This document concerns the flavodoxin-like domain-containing protein from Candidatus Poseidoniales and a 73-residue minibinder designed against it.

Target sequence: MIEKENQIGIYYGSQTGNAELLASDAGALATAYGFENKVAGLDEISVEEFSQNKFVIICTSTWGDGEQPDNAQEMYDMISEVSNDALSGTHFAVLGIGDTAFEMFCESAREWDSLLEQKGGLRTFERAECDVDYEDEADEWLVSTLELMKTEQEKED

Starting binder sequence: QKKKKKDKKKKEREEKAFRLVILFLKIVVRILENIEEAYEKGDPEQLIKLIALLIRLYRRFVKRLAKKAEEAQ

Here is the predicted structure of the unmutated complex.
Amino acid sequence: MIEKENQIGIYYGSQTGNAELLASDAGALATAYGFENKVAGLDEISVEEFSQNKFVIICTSTWGDGEQPDNAQEMYDMISEVSNDALSGTHFAVLGIGDTAFEMFCESAREWDSLLEQKGGLRTFERAECDVDYEDEADEWLVSTLELMKTEQEKED
Amino acid sequence: QKKKKKDKKKKEREEKAFRLVILFLKIVVRILENIEEAYEKGDPEQLIKLIALLIRLYRRFVKRLAKKAEEAQ
């Protein structure tokens, strides 16, 4: 039985850098909450590294046709191929930013949220779907998510 | 009529600014608790890290609050 590492993987998929900046902010907040954490692009980690975390936060943006950001597509495809219990023991939450002017608003976040649950992950907090003026909503969501993850961490055993 | 709608929008913006202040205060409390713990454990590297983090987050908070003041204009 492989035990998950007691840390948060904070991974981003970003076309224009906004989700990357949010992930960096999430890392700073996670450190404030006492979490060991790593902030990385979804293209900078392996499936094994992704799967080792007790906690995962995905920050992703969606534009145009609802495609995954360029730096997220390969990891999304690889996670889609893992066994349906590969993320058992992982607690996750997904933060999406987009533009409500597009019909495929936050589609990348919706896809990640569904995929992580399909692979055995336990949702910590409802995914966020933030519009273009996202900074306040994202900060509130991040604090709420980290409070919930800290509560879950304190339940260990 | 129009004055009442304008006053409602102004009140909503003031409430959002107040919520941002409350959110920041929650974060400060968390950091201060971890600073106290690091001090009690004699961990100066963690202390310096947490103080630097507090300064970084404060700068971000001030920038966000200034943006809200501009939106209220």

Every structure and every binding outcome here is a computed prediction; nothing has been measured in an assay.

Problem: The binder's E40 lies in helix 1. For the E40N variant, which way, if any, does predicted binding to the target move?

Solution: No directional change is predicted, and the parent sequence stays as it is. The starting design has no reliably placed complex, so the old contacts of E40 are unknown. In the variant's model, N40 has no lasting contact with the target. A substitution that removes a negative charge but sits away from the partner plausibly has little to act on.

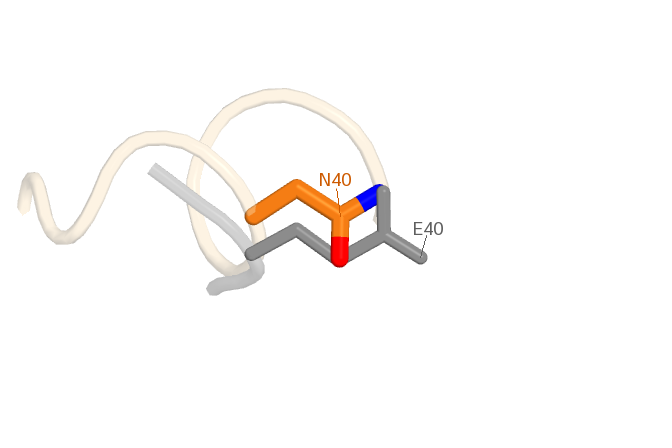
Close-up of E40N, with the old side chain in gray and the new one in orange; target residues would be blue, but none is close enough to be drawn. Only one of the repeated predictions is pictured each time, with dashes for its possible hydrogen bonds; the text goes by what most predictions agree on, which may be fewer bonds.

Problem: L23 is also in helix 1 of the binder. Someone is deciding whether to order the L23I variant. Is it predicted to bind better or worse than the parent sequence?

Solution: Worse; predicted binding drops, and L23 is kept. Neither the parent nor the variant has a dependable pose, so no contact can be compared. Leucine and isoleucine are equally greasy and similar in size, so the difference may lie in side-chain shape, though the models cannot confirm it.

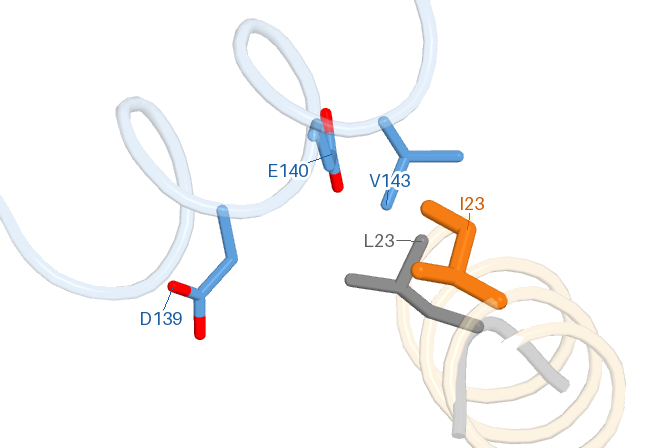
Close-up of L23I, with target residues D139, E140 and V143.

Problem: Three substitutions arrive together: K26R and I31A in helix 1, and L50I in helix 2. Briefly, what does K26R/I31A/L50I do to predicted binding?

Solution: It improves it, and all three substitutions are carried into the new parent sequence. A confident pose now appears. R26 packs against the target's V143 and forms a salt bridge with E147, A31 only grazes A32, and I50 lightly meets T31 and A32. Arginine's positive charge suits the acidic E147, which may contribute. Because the changes are tested as a set, the gain cannot be assigned to any one of them.

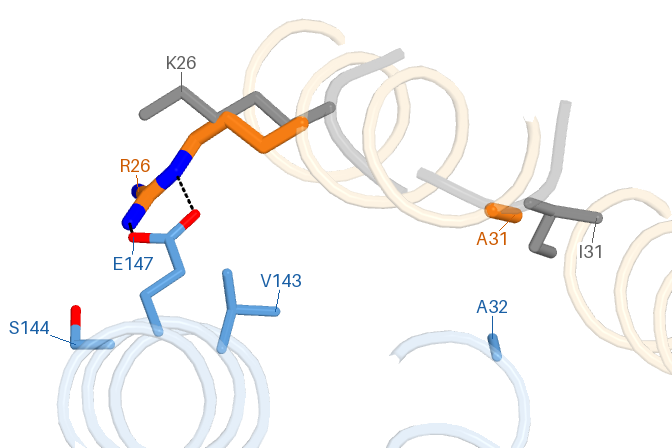
Close-up of K26R and I31A, with target residues A32, V143, S144 and E147.

Problem: Now three helix 2 positions change in one design, I50A/L53E/F61I. What is the predicted binding consequence for the target?

Solution: Strongly reduced binding is predicted, and none of the three is kept. In the parent sequence, I50 lightly touches the target's T31 and A32, L53 packs against A28 and T31, and F61 has no lasting contact. The variant has no trustworthy pose, so its own contacts are unknown. A likely reason is that alanine shrinks one greasy contact while glutamate puts a charge into another, but the trial does not separate them.

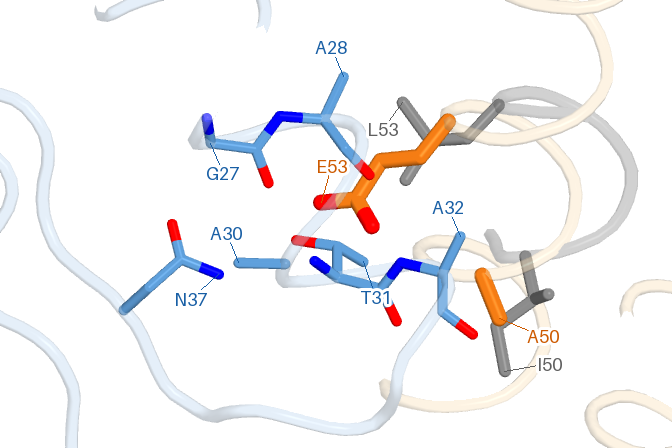
Close-up of L53E and I50A, laid onto the earlier design's pose, with target residues G27, A28, A30, T31, A32 and N37.

Problem: L20, in helix 1, makes only slight contact with the target's D136. If L20K is swapped in, does the binder hold the target any differently in the prediction?

Solution: Yes, it is predicted to lose hold, and L20 stays. The result is instructive because a positive lysine near an acidic aspartate might look attractive. The variant's pose is not reliable enough to show whether the two ever pair, and the parent's faint contact does not explain the drop.

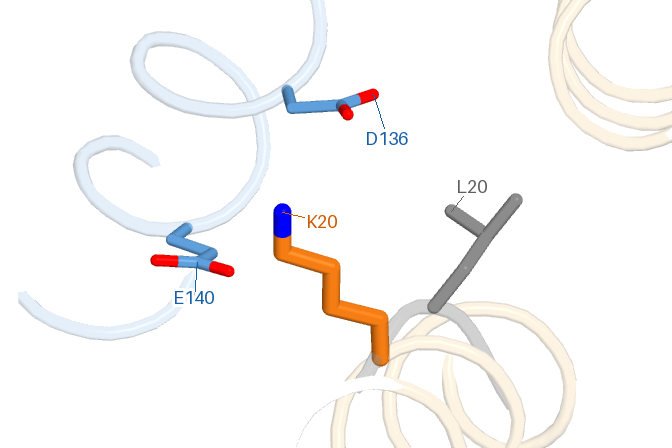
Close-up of L20K, with target residues D136 and E140.

Problem: The next design changes R26K in helix 1 and R60Y and K68L in helix 2. For R26K/R60Y/K68L, in which direction does predicted binding go?

Solution: Downward, and the parent sequence is unchanged. It has R26 against V143 and paired with E147, R60 packed on D25 and salt-bridged to both D25 and D139, and K68 salt-bridged to D136. The variant yields no firm pose. Tyrosine and leucine each remove a positive charge that faces target acids, a plausible cause of the loss, whereas R26K keeps its charge. The individual shares remain unknown.

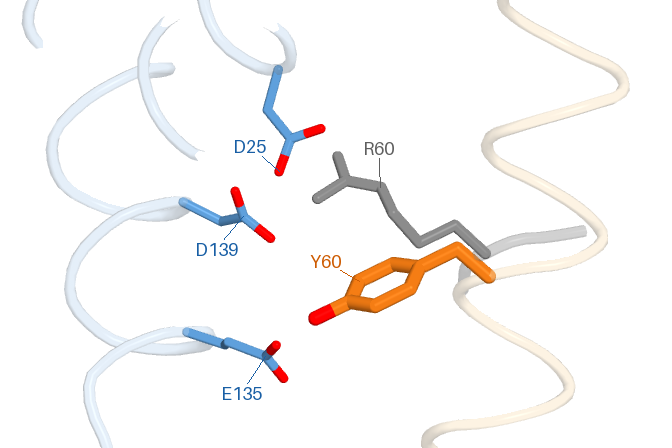
Close-up of R60Y, laid onto the earlier design's pose, with target residues D25, E135 and D139.

Problem: L23V in helix 1 is paired with R60H in helix 2. Would the L23V/R60H variant be expected to bind better or worse than the parent sequence?

Solution: Worse; predicted binding falls, and neither substitution is adopted. L23 packs against the target's D139, E140 and V143, while R60 packs on D25 and bridges D25 and D139. With no confident pose for the variant, the replacement contacts cannot be read. Valine is smaller than leucine, and histidine is a weaker carrier of positive charge than arginine, so either change could cost something.

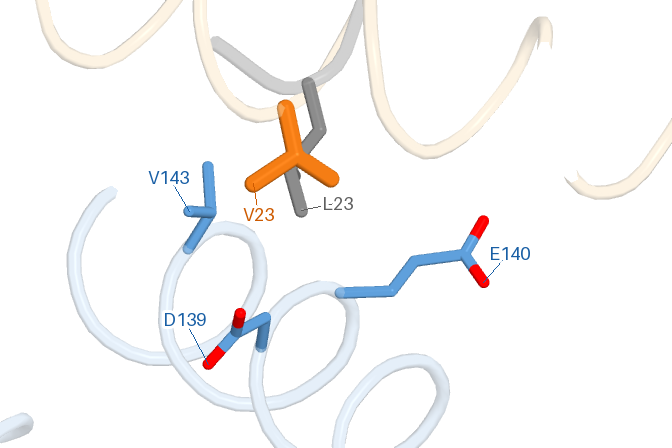
Close-up of L23V, with target residues D139, E140 and V143.

Problem: This time a single residue changes, R26E in helix 1. Briefly, what happens to predicted binding?

Solution: It is impaired, so R26 remains. The parent's arginine packs on V143 and forms a salt bridge with E147. Glutamate reverses the charge, and two negative side chains would be expected to repel rather than pair. The variant's pose is uncertain, but with only one substitution the loss belongs to this position.

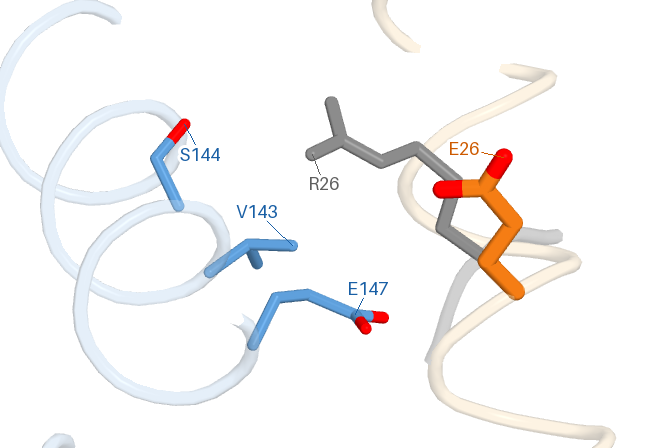
Close-up of R26E, with target residues V143, S144 and E147.

Problem: The same position can take the shorter acid instead, R26D. What is the predicted consequence for binding?

Solution: Greatly reduced binding, and R26 is retained again. The contacts at stake are the same, V143 and the salt bridge with E147, and the variant's model settles on no reliable arrangement. Aspartate brings the wrong charge for E147 and is also much shorter than arginine, which may leave V143 less well covered.

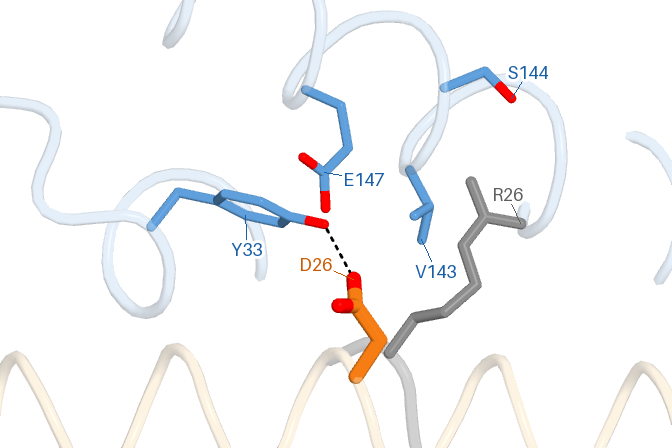
Close-up of R26D, with target residues Y33, V143, S144 and E147.

Problem: I27Y and R30V in helix 1 are combined with R64K in helix 2. If the I27Y/R30V/R64K variant is swapped in, is the binder's predicted hold on the target different?

Solution: Yes, it loses hold badly, and the parent sequence stands. There, I27 packs against the target's L29 and V143, R30 packs on Y33 and bridges E154, and R64 bridges D136 and D139. The variant has no confident pose. Replacing a compact greasy residue with bulky tyrosine and dropping the charge at position 30 are both plausible causes; R64K at least preserves its charge. The trial cannot rank them.

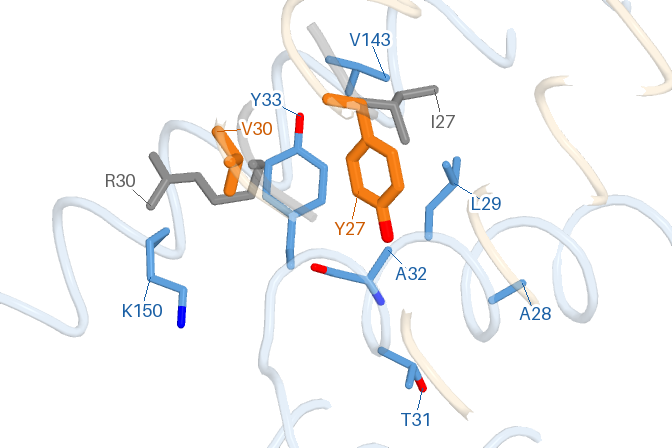
Close-up of I27Y and R30V, laid onto the earlier design's pose, with target residues A28, L29, T31, A32, Y33, V143 and K150.

Problem: Two helix 1 substitutions come together, L20E and R26K. For L20E/R26K, which way does predicted binding shift?

Solution: It deteriorates, and both original residues are kept. L20 just reaches D136, while R26 packs on V143 and pairs with E147. No dependable pose shows what E20 or K26 does. Placing glutamate near an aspartate invites repulsion, which may matter here, but the effect of R26K is not isolated.

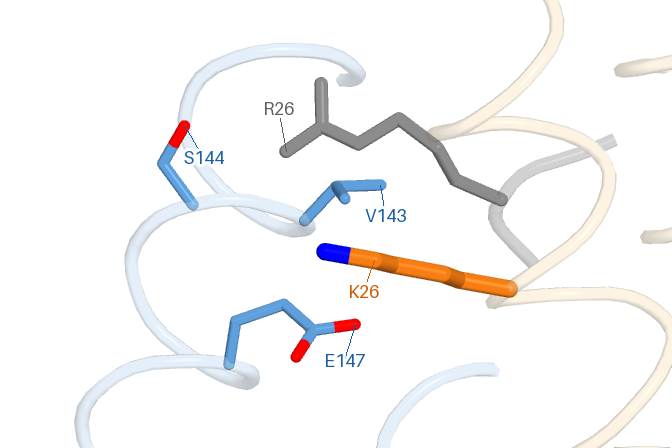
Close-up of R26K, with target residues V143, S144 and E147.

Problem: R26N and R30K both fall in helix 1. Is the R26N/R30K variant worth ordering, on the prediction that it binds better or worse than the parent sequence?

Solution: Worse; a drop in binding is predicted, and neither substitution is taken up. R26 contacts V143 and E147, and R30 packs on Y33 and bridges E154. The variant lacks a confident pose. Neutral asparagine cannot form a salt bridge with E147, which may explain part of the loss; lysine at 30 remains positive, so its role is less clear.

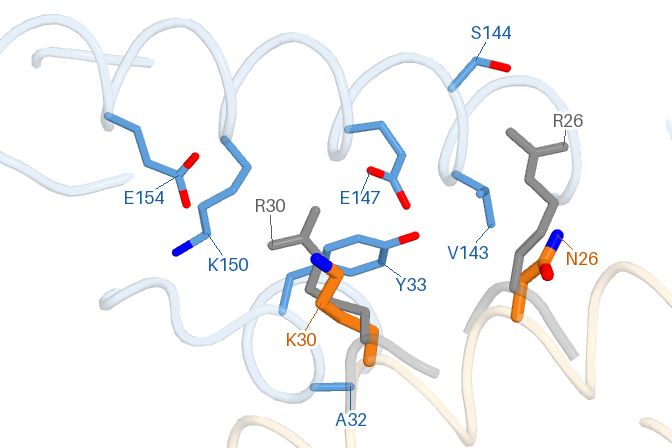
Close-up of R30K and R26N, with target residues A32, Y33, V143, S144, E147, K150 and E154.

Problem: R30Y in helix 1 is joined by L53I in helix 2. Briefly, how does R30Y/L53I affect predicted binding?

Solution: It improves it by a large margin, and both substitutions enter the new parent sequence. R30 packs on Y33 and bridges E154; Y30 gives up that bridge but packs on Y33, E147 and K150. I53 keeps the contacts of L53 with A28 and T31. Elsewhere, R26 gains a hydrogen bond to S144, while R60 no longer packs on D25. An aromatic ring facing the target's Y33 is a plausible source of the gain, although L53I was not tested apart from it.

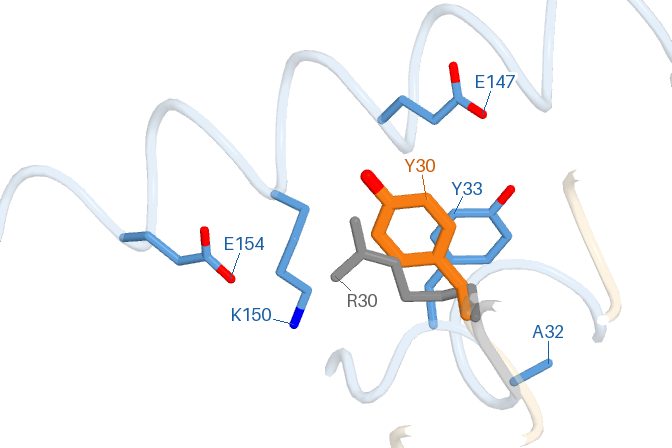
Close-up of R30Y, with target residues A32, Y33, E147, K150 and E154.

Problem: R19E and R26E in helix 1 are combined with L57N in helix 2. What does the R19E/R26E/L57N variant do to predicted binding?

Solution: Binding is predicted to be much reduced, and the parent sequence is kept. In it, R19 lightly touches E140, R26 packs on V143, hydrogen-bonds to S144 and bridges E147, and L57 brushes L29. The variant has no reliable pose. Two charge reversals facing target acids probably hurt, and polar asparagine is a poor match for L29, but the three effects are not separated.

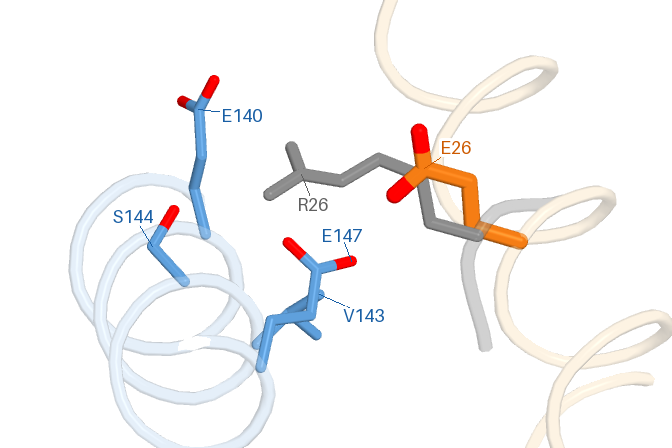
Close-up of R26E, laid onto the earlier design's pose, with target residues E140, V143, S144 and E147.

Problem: R19Q in helix 1 is joined by I53F and L57V in helix 2. With R19Q/I53F/L57V in place, does the binder hold the target any differently in the prediction?

Solution: Yes, its hold is far weaker, and all three substitutions are dropped. R19 is lightly in touch with E140, I53 packs on A28 and T31, and L57 lies near L29. The variant's pose is not trustworthy. Phenylalanine is greasy but bulkier than isoleucine, so a poor fit beside A28 and T31 is possible, as is a contribution from either partner.

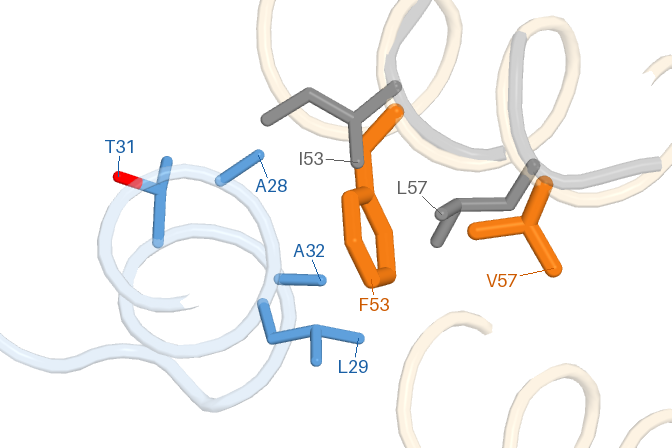
Close-up of I53F and L57V, laid onto the earlier design's pose, with target residues A28, L29, T31 and A32.

Problem: K68, in helix 2, forms a salt bridge with the target's D136. For the K68Y variant, what direction does predicted binding take?

Solution: Upward, and Y68 joins the parent sequence. The salt bridge gives way to a hydrogen bond with the same aspartate. Tyrosine combines a polar group with an aromatic ring, so it can keep a polar link without a charge. Why that should beat the salt bridge is not evident from the contacts, but as the only substitution, K68Y accounts for the improvement.

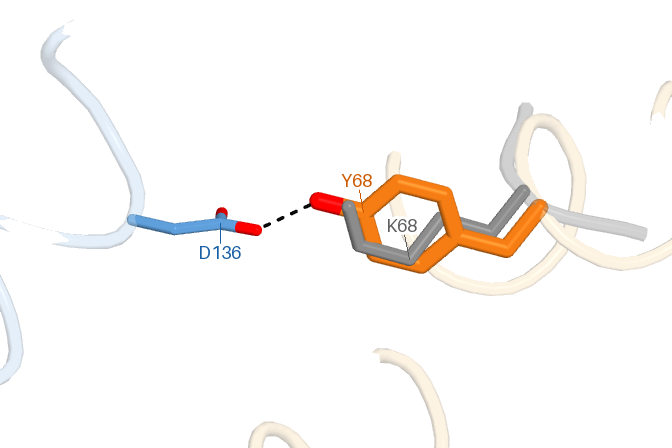
Close-up of K68Y, with target residue D136.

Problem: Three helix 2 residues change at once, I53T/R56F/R60V. Is this variant predicted to bind better or worse than the parent sequence?

Solution: Worse; predicted binding drops, and the parent sequence is retained. T53 still packs on A28 and T31, F56 turns a slight touch on A28 into firmer packing, and L57 also gains A28. Against this, V60 has no lasting contact where R60 bridges D25 and D139, and I50 loses its packing on A32. The lost salt bridges are a likely cause, though the combination does not prove it.

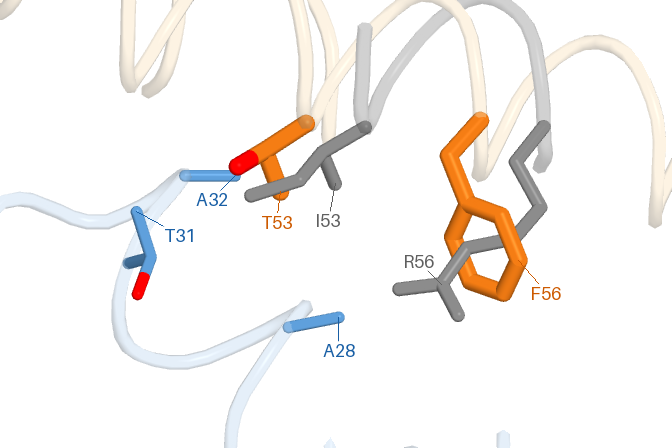
Close-up of I53T and R56F, with target residues A28, T31 and A32.

Problem: Y30H in helix 1 is paired with I50M in helix 2. Briefly, how does Y30H/I50M affect predicted binding?

Solution: It impairs it, and neither substitution is kept. H30 still packs on Y33 but loses E147 and K150. M50 keeps A32 and adds T31, I53 gains A32, and R56 gains a hydrogen bond to S24 and a salt bridge with D25. These additions do not rescue the prediction. Histidine's smaller ring may cover less of the target than tyrosine's, but I50M could also contribute.

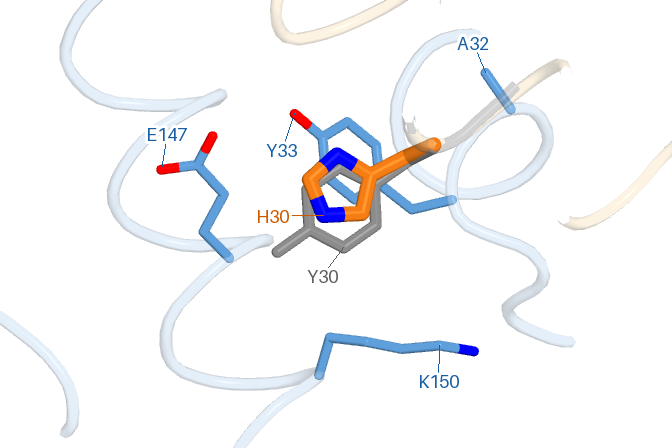
Close-up of Y30H, with target residues A32, Y33, E147 and K150.

The overall best design is therefore the parent sequence carrying K26R, R30Y, I31A, L50I, L53I and K68Y, and it is predicted to bind far better than the starting design.

Final binder sequence: QKKKKKDKKKKEREEKAFRLVILFLRIVVYALENIEEAYEKGDPEQLIKIIAILIRLYRRFVKRLAKYAEEAQ

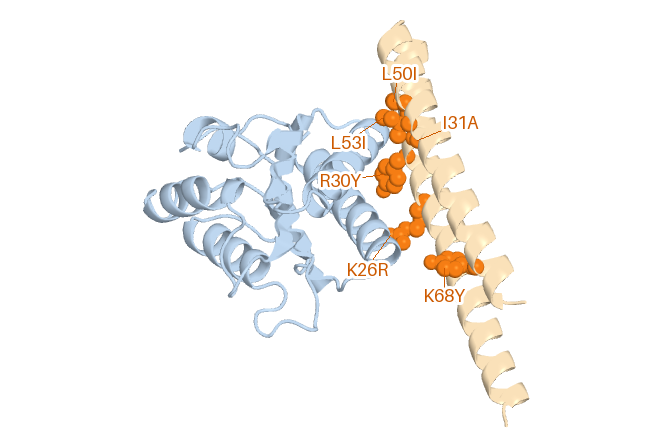
The whole final complex, with the target in pale blue, the binder in pale orange and the side chains that differ from the start shown as orange spheres.

What does this target want from a binder? The predictions favor two helices that combine greasy contacts with positive charge. On helix 1, L23 and I27 pack around V143, with I27 also meeting L29; on helix 2, I50, I53 and L57 cover A28, L29, T31 and A32. These positions call for fitted greasy side chains. L23I loses on its own, while the other replacements there fail only in combinations, so their separate costs are unsettled.

Around that patch, the target's acids favor arginine: R19 toward E140, R26 toward E147, R60 toward D25 and D139, and R64 toward D136 and D139. The evidence is firmest at position 26, where either acid alone weakens predicted binding. Positive charge is not a universal remedy, since L20K also loses. N34 adds a side-chain hydrogen bond to the backbone of A32 and Y33, though no substitution tests it.

Tyrosine suits two places. Y30 packs on Y33, E147 and K150, although its benefit arrives together with L53I, and Y68 hydrogen-bonds to D136, with a gain that is its own. The predictions advise against acids facing the target's acids, and suggest caution about removing the arginine at 60 or changing the size of the greasy residues. Position 40, away from the contact surface, appears tolerant of the one substitution tried.